# A minibinder against the flagellar assembly factor FliW

The binder covers a largely hydrophobic patch on FliW from Brockia lithotrophica, where leucine, phenylalanine and valine side chains from several strands and loops lie among scattered charged residues. The binder has 78 residues and meets this surface mainly through its fourth helix, with further contacts from its other helices.

Target sequence: MHAWLGTYEFPHGLPGFPGSTRWRLEFLEAPFFLLVAEEDERIALPLVAPELVVNPYRLHVSPETWAYAFGDPPRPEDVLVLAVVAVRDSVAASTVNLLAPIVFDVRRRRAAQILQESGEYPLRAPLFREGDGRARPRAQGR

Starting binder sequence: MSLYERLEEKFGGKPFDPKKDKEKFKKFFQKDLDAIAEKVGKEEVEKEVDDFFKRVKNLSPALLVLFIFYLMVKYLRN

Here is the predicted structure of the unmutated complex.
Amino acid sequence: MHAWLGTYEFPHGLPGFPGSTRWRLEFLEAPFFLLVAEEDERIALPLVAPELVVNPYRLHVSPETWAYAFGDPPRPEDVLVLAVVAVRDSVAASTVNLLAPIVFDVRRRRAAQILQESGEYPLRAPLFREGDGRARPRAQGR
Amino acid sequence: MSLYERLEEKFGGKPFDPKKDKEKFKKFFQKDLDAIAEKVGKEEVEKEVDDFFKRVKNLSPALLVLFIFYLMVKYLRN
């Protein structure tokens, strides 16, 4: 059920955190996750399943990018794909980075932030429309 | 000052105190919580906040943001 939680090696680190190569994936409530640096638990990134923003969400990654990030590409059944929430001045104005998701290989416990090759996924996808205060329980709850 | 910097200033460097930190959280995010309460009522929001602070063992700015983000998606997103 939560086999994907725990520590992952980021051989190339994460942009903006070059000294942090080991990160722990923690769970709040599906599809919301927290990625915490092992060296300093105060360093953490909120992550979300990109399907919350656009469904379906598909990886379009070249063999060269796979080779750089993982050596051998992960098996499809071992892959978890999460997107970083870019926090703005307010939580409501936050955006989701659909262009460069984090790919987790659950079996090998390796992960990397990967640049999508598709031109259809924005760097700053809004999750909320301005003024959208209406609840959508079926859209949120499953 | 960024949201993360403001949260670090308010909550950072201190031992976690569920009761005190819950009250600080409610004050800090009052506008966000009020917007959610407009949709689902104050009692539902209070329950969500109580449940969160009962289950967490420590806080970070990212965790607090993620919790508000979760509530907004759950109750405000169409």
């Amino acid at each position: 059920m939560h086999a994907w939680l725990g520590t992952y090696e980021f051989p190339h680190g994460l942009p903006g955190f070059p000294g942090s190569t080991r990160w722990r994936l923690e769970f709040l409530e599906a599809p919301f996750f927290l990625l915490v640096a092992e060296e300093d638990e105060r360093i953490a990134l909120p992550l979300v399943a990109p399907e919350l923003v656009v469904n379906p969400y598909r990886l379009h990654v070249s063999p060269e990018t796979w080779a750089y990030a993982f050596g051998d590409p992960p098996r499809p059944e071992d892959v978890l794909v999460l997107a970083v929430v870019a926090v703005r001045d307010s939580v409501a104005a936050s955006t989701v980075n659909l262009l460069a998701p984090i790919v987790f290989d659950v079996r090998r416990r390796r992960a990397a932030q990967i640049l999508q090759e598709s031109g259809e996924y924005p760097l700053r996808a809004p999750l909320f429309r301005e003024g959208d205060g209406r609840a959508r329980p079926r859209a949120q709850g499953r | 000052m960024s949201l993360y910097e403001r949260l670090e200033e308010k909550f950072g460097g201190k031992p976690f105190d569920p009761k005190k930190d819950k009250e600080k959280f409610k004050k800090f995010f009052q506008k966000d919580l009020d917007a959610i309460a407009e949709k689902v009522g104050k009692e539902e929001v209070e329950k969500e906040v109580d449940d969160f602070f009962k289950r967490v063992k420590n806080l970070s700015p990212a965790l607090l943001v993620l919790f508000i983000f979760y509530l907004m998606v759950k109750y405000l997103r169409n």

All structures and outcomes here are computational predictions about the interface, and none is measured. Each mutant makes one change to the incumbent, the best design up to that point, and is compared with it.

## 1. Leucine 66 to asparagine

The binder's Leu66, in helix 4, nestles among the target's Leu28, Phe32, Phe33, Leu34 and Pro46. With asparagine in its place, binding is predicted to be reduced, and the starting design remains the incumbent.

Asn66 forms a hydrogen bond to the backbone of the target's Phe33 and still meets Leu34 and Pro46, but loses Leu28 and Phe32. The new bond probably cannot repay the loss of a well-fitted hydrophobic side chain.

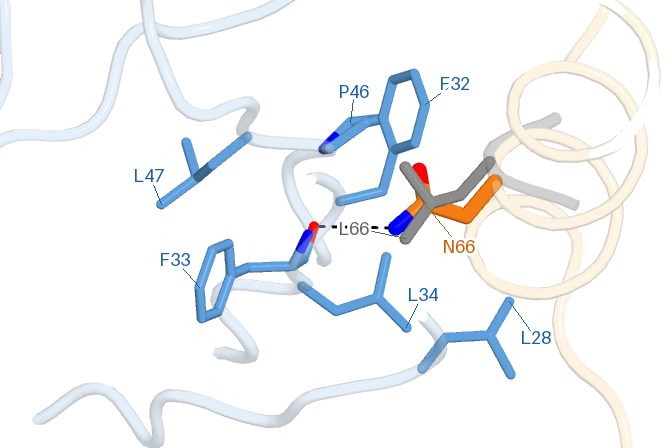
Leucine 66 to asparagine beside the target's Leu28, Phe32, Phe33, Leu34 and Pro46, with the old side chain gray, the new one orange and target residues blue. Here and below, any dashes link polar atoms that lie close in one sampled model; the text follows the consensus of the predictions, so the two can differ.

## 2. Arginine 55 to leucine

The binder's Arg55, in helix 3, donates a hydrogen bond to the backbone of the target's Leu28. Changing it to leucine greatly weakens the predicted interaction, and the change is dropped.

The mutant has no reliable modelled position on the target, so its contacts cannot be read. A leucine side chain has neither charge nor hydrogen-bond donors, which suggests that this site needs polar chemistry that leucine cannot supply.

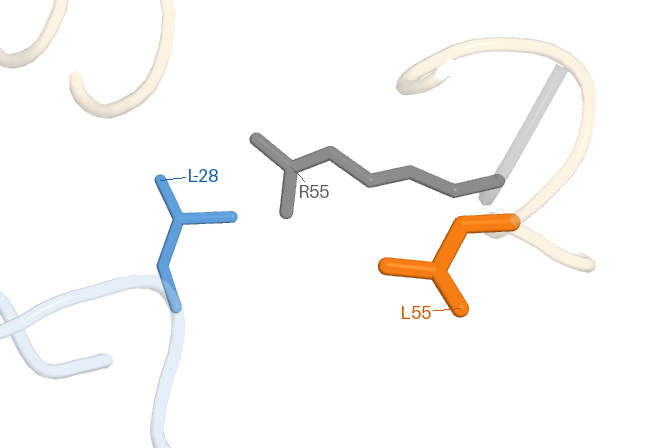
Arginine 55 to leucine, with the target's Leu28.

## 3. Tyrosine 70 to leucine

The binder's Tyr70, in helix 4, rests against the target's Leu28, Glu29 and Phe32. Leucine here is computed to be detrimental to binding, so tyrosine stays.

Leu70 touches the same target residues, so the contacts alone do not explain the loss. A broad aromatic ring may cover this surface better than a branched aliphatic side chain does.

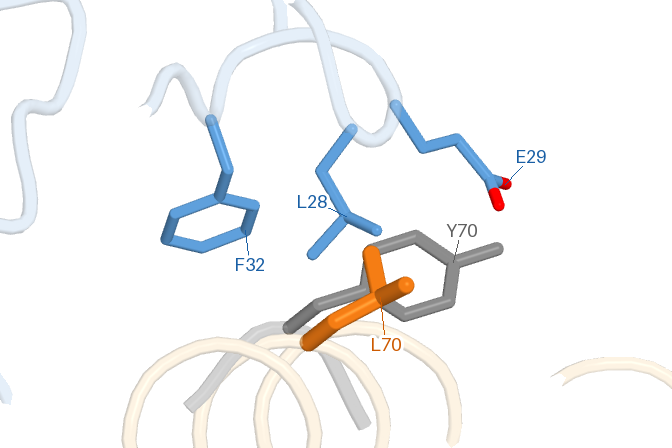
Tyrosine 70 to leucine, with the target's Leu28, Glu29 and Phe32.

## 4. Arginine 77 to asparagine

The binder's Arg77 follows helix 4 and, in this model, only grazes the target's Leu52, Arg136 and Gln140. If it becomes asparagine, the binder is expected to bind less strongly, and the incumbent stands.

Asn77 makes a backbone hydrogen bond with the target's Arg138, while the binder's Tyr70 loses touch with the target's Leu28. Arginine's length or charge may matter more than its light contacts imply.

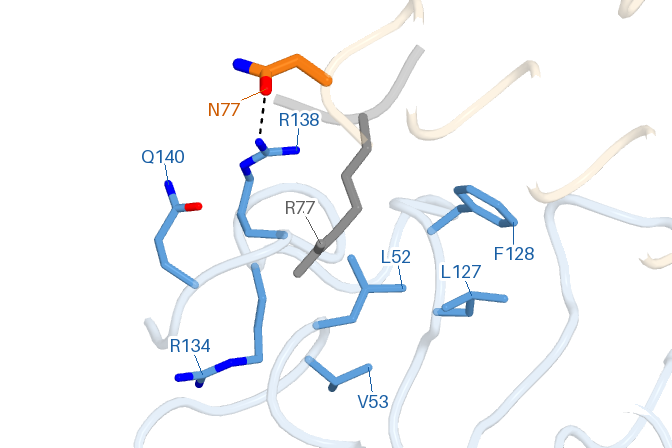
Arginine 77 to asparagine, with target residues including Leu52, Arg138 and Gln140.

## 5. Leucine 76 to asparagine

The binder's Leu76, at the end of helix 4, brushes the target's Gly133, Arg134 and Ala135. The complex bearing asparagine here is predicted to be about as tight as the incumbent's, and the change is not kept.

Asn76 makes only faint contact with the target's Ala135. Neither side chain buries much against the target, which probably explains why a polar residue is tolerated.

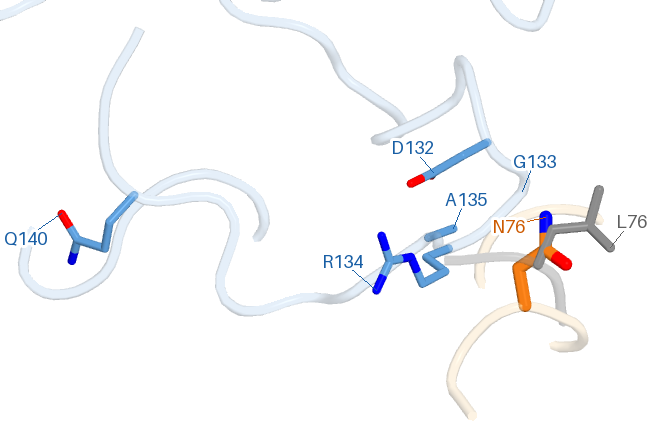
Leucine 76 to asparagine, with target residues including Gly133, Arg134 and Ala135.

## 6. Valine 73 to threonine

The binder's Val73, in helix 4, lies against the target's Phe32, Leu52 and Phe128. Threonine leaves the modelled hold on the target tighter, and this mutant becomes the incumbent.

Thr73 keeps the target's Phe32 and Leu52 but gives up Phe128. Nearby, the binder's Phe69 trades the target's Val48 for Val87 and Ser94, although the same shift occurs in mutant 5 without benefit. Threonine preserves valine's branched shape while replacing a methyl group with a hydroxyl; the contacts do not show why that helps.

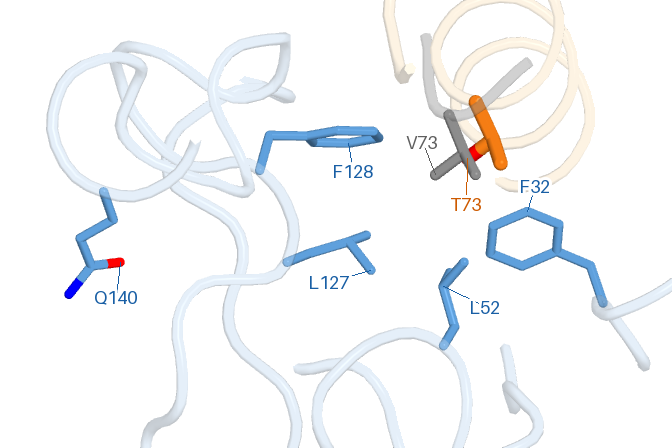
Valine 73 to threonine, with target residues including Phe32, Leu52 and Phe128.

## 7. Phenylalanine 67 to aspartate

The binder's Phe67, in helix 4, has only marginal contact with the target's Leu28. With aspartate substituted, predicted binding is sharply reduced, and phenylalanine is retained.

No convincing complex emerges, and so small a contact hardly accounts for that. Phe67 may support the binder's own fold, which a charge within this hydrophobic helix could disturb.

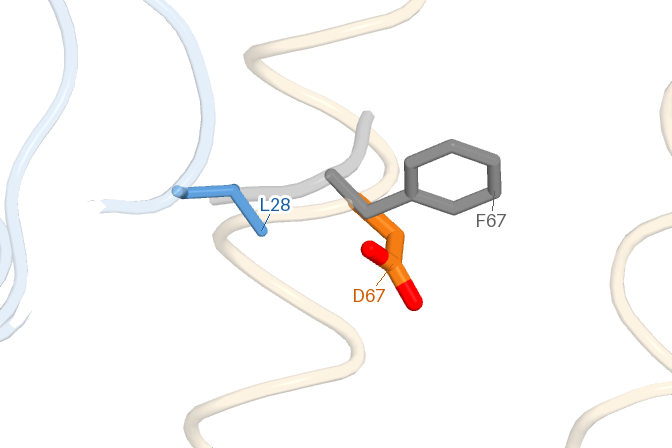
Phenylalanine 67 to aspartate, with the target's Leu28.

## 8. Arginine 55 to asparagine

In the current incumbent, the binder's Arg55 forms a salt bridge with the target's Glu29. Changing it to asparagine severely weakens the computed interaction, so arginine stays.

The binder's placement becomes uncertain, as it does with leucine here. Asparagine can form hydrogen bonds but is short and neutral, so polarity alone seems insufficient. Both results suggest a need for arginine's reach and positive charge.

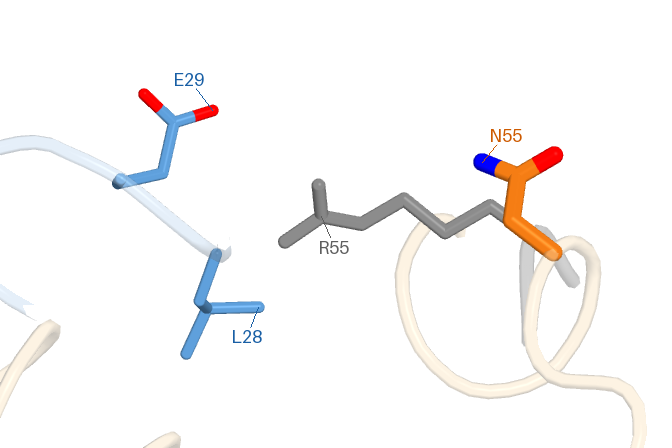
Arginine 55 to asparagine, with the target's Leu28 and Glu29.

## 9. Tyrosine 70 to aspartate

The binder's Tyr70 now leans on the target's Glu29. Aspartate at this position is predicted to be highly detrimental to binding, and it is not adopted.

The model gives no trustworthy arrangement of the two proteins. Aspartate removes the ring and would put a negative charge near the target's acidic Glu29. That could explain why it fares worse than leucine, which at least offers a nonpolar surface.

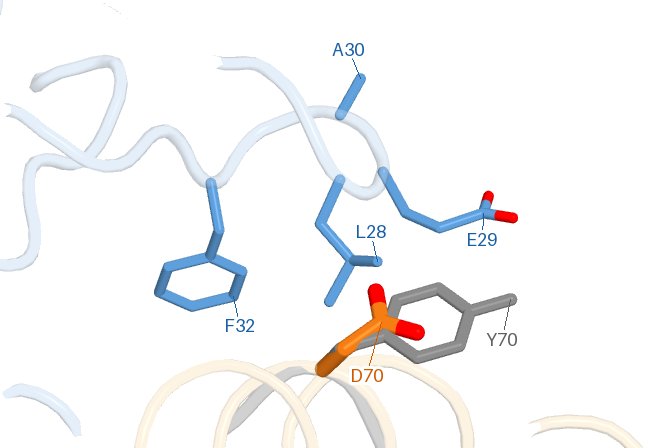
Tyrosine 70 to aspartate, with the target's Leu28, Glu29, Ala30 and Phe32.

## 10. Arginine 77 to glutamate

In the incumbent carrying Thr73, the binder's Arg77 lies against the target's Leu52, hydrogen-bonds to the backbone of Leu127 and forms a salt bridge with Asp132. Given glutamate instead, the binder is expected to bind far less strongly, and the incumbent is unchanged.

This mutant cannot be placed on the target with confidence. Glutamate cannot donate a hydrogen bond to a backbone carbonyl, and its charge would presumably repel the target's Asp132.

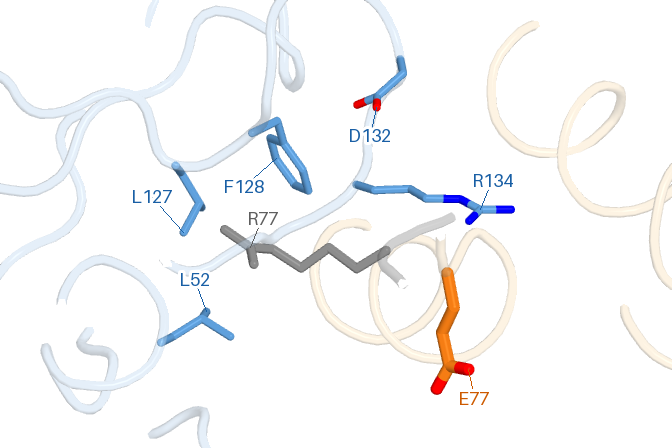
Arginine 77 to glutamate, with target residues including Leu52, Leu127 and Asp132.

## 11. Isoleucine 68 to methionine

The binder's Ile68, in helix 4, touches Val91 in a loop of the target. The complex with methionine here is predicted to be tighter, and the new incumbent carries both Met68 and Thr73.

Met68 also meets the target's Val91, and the binder's Leu3 regains contact with the target's Ser90. These small differences do not settle the cause. Flexible, unbranched methionine may adapt better to the loop, and it generally suits helices well.

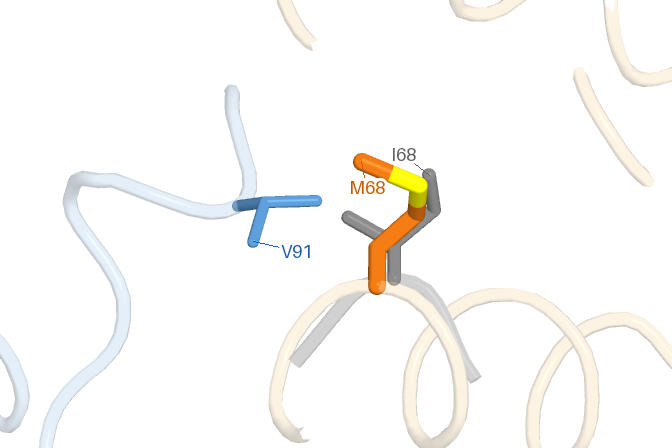
Isoleucine 68 to methionine, with the target's Val91.

## 12. Leucine 3 to valine

The binder's Leu3, in helix 1, sits against the same target loop at Val87, Asp89, Ser90 and Val91. Valine leaves the predicted hold looser, so leucine remains.

Val3 no longer reaches the target's Val91, though it keeps the other contacts and its backbone hydrogen-bonds to that of the target's Arg88. The shorter side chain probably fills the space beside the loop less completely.

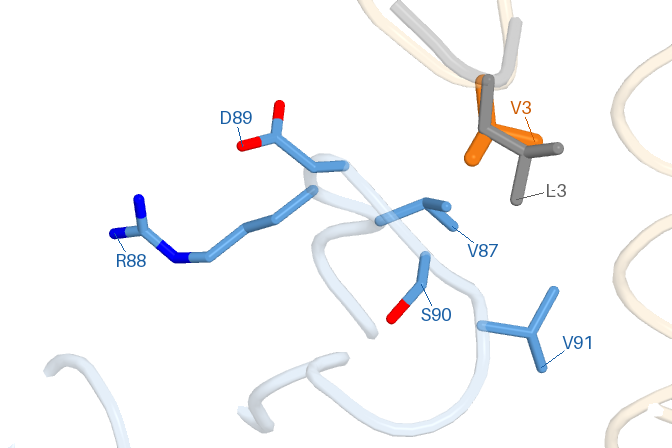
Leucine 3 to valine, with the target's loop from Val87 to Val91.

## 13. Arginine 77 to glutamine

The binder's Arg77 now hydrogen-bonds to the backbones of the target's Leu52 and Leu127 and rests on Leu52 and Phe128. With glutamine in its place, computed binding is greatly reduced, and the change is discarded.

Gln77 merely skims the target's Arg136. The binder's Phe52, Tyr70 and Leu76 also lose their contacts with the target's Leu28, Phe32 and Gly133, respectively. Since asparagine, glutamate and glutamine all fall short, the site appears to need arginine's long chain and charged, hydrogen-donating tip.

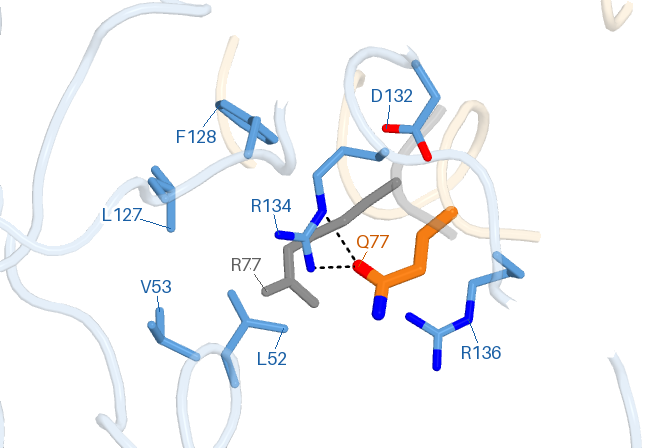
Arginine 77 to glutamine, with target residues including Leu52, Leu127, Phe128 and Arg136.

## 14. Leucine 66 to phenylalanine

The binder's Leu66 still occupies the site formed by the target's Leu28, Phe32, Phe33, Leu34 and Pro46. Phenylalanine here drastically weakens the modelled interaction and is not carried forward.

The prediction yields no dependable complex. The rigid ring may be too bulky for a site formed by strands. Together with the asparagine result, this suggests that both size and hydrophobicity matter.

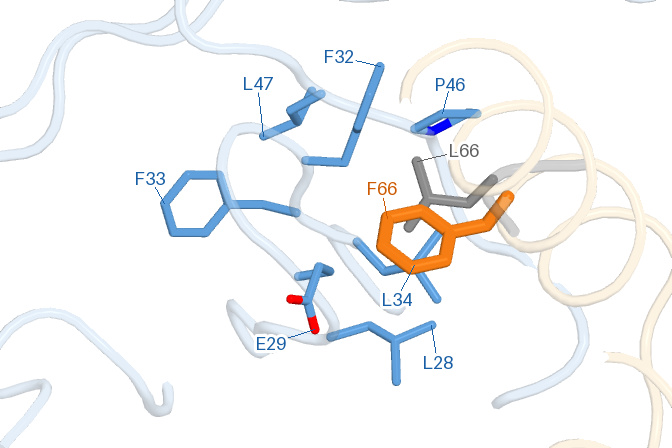
Leucine 66 to phenylalanine, with target residues including Leu28, Phe32, Phe33, Leu34 and Pro46.

## 15. Phenylalanine 69 to isoleucine

The binder's Phe69, in helix 4, spreads across the target's Phe32, Pro46, Val85, Val87, Val91, Ser94, Leu127 and Phe128. Isoleucine is predicted to be beneficial for binding, and it joins Met68 and Thr73 in the incumbent.

Ile69 touches only the target's Phe32, Val85, Val91 and Leu127. Meanwhile the binder's Leu3 loses the target's Val91 and gains a backbone-to-backbone hydrogen bond with Arg88. The ring may have been crowding the site, and a smaller hydrophobic side chain could let the helix sit more comfortably.

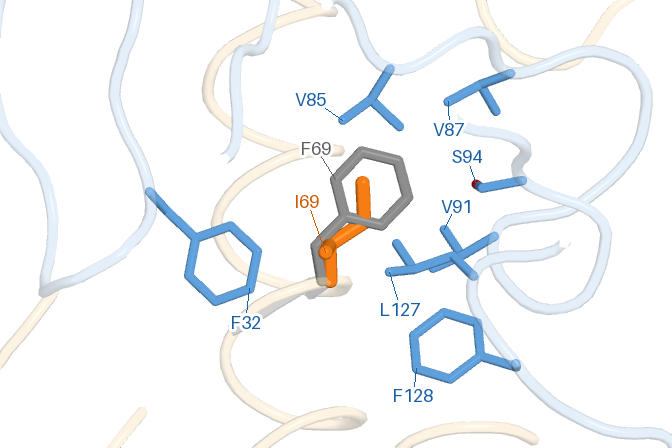
Phenylalanine 69 to isoleucine, with target residues including Phe32, Val85, Val91 and Leu127.

## 16. Tyrosine 4 to phenylalanine

The binder's Tyr4, in helix 1, contacts the target's Val87. With phenylalanine here, the binder is expected to bind less strongly, so tyrosine stays.

Phe4 keeps the target's Val87 and adds Pro46, while the target's Val91 gains contact with the binder's Leu3 and loses it with Ile69. Removing the hydroxyl may subtly alter the packing, but no lost hydrogen bond to the target explains the result.

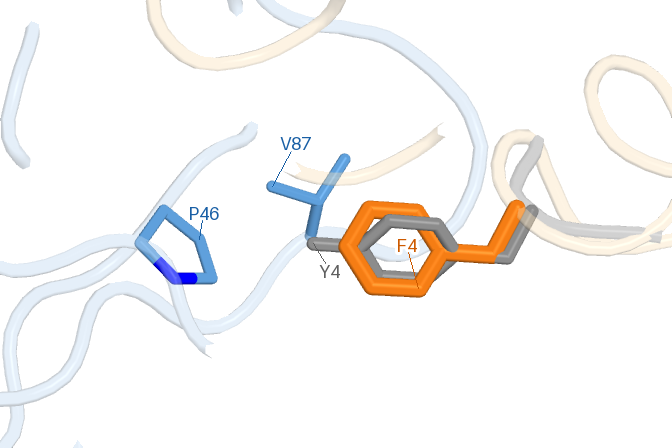
Tyrosine 4 to phenylalanine, with the target's Pro46 and Val87.

## The best design

Mutant 15 is the best overall, combining valine 73 to threonine, isoleucine 68 to methionine and phenylalanine 69 to isoleucine. Its predicted binding is far better than the starting design's, and its interface is modelled with confidence.

Final binder sequence: MSLYERLEEKFGGKPFDPKKDKEKFKKFFQKDLDAIAEKVGKEEVEKEVDDFFKRVKNLSPALLVLFMIYLMTKYLRN

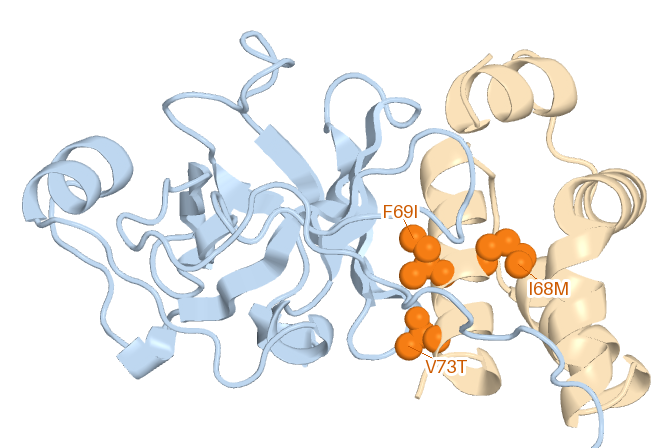
The whole final complex, with the target pale blue, the binder pale orange and the side chains that differ from the start as orange spheres.

## What FliW wants from a binder

The predictions favor a hydrophobic helix with side chains sized to fit. The binder's Leu66 suits the site around the target's Phe32 and Leu34, Ile69 lies between the target's Phe32, Val85, Val91 and Leu127, and Met68 meets the target's Val91. Position 70 prefers tyrosine and position 73 prefers threonine to valine. In helix 1, Leu3 and Tyr4 are favored against the target loop that begins at Val87.

The models also favor an arginine on either side of this core: the binder's Arg55 beside the target's Glu29, and its Arg77 reaching the backbones of the target's Leu52 and Leu127. The binder's position 76 is more forgiving and tolerates asparagine.

The predictions argue against replacing either arginine with a shorter neutral residue, placing acids at binder positions 67, 70 or 77, and making position 66 polar or bulkier. They also caution against simply adding contacts, since at position 69 the side chain that touches less of FliW is the one expected to bind better.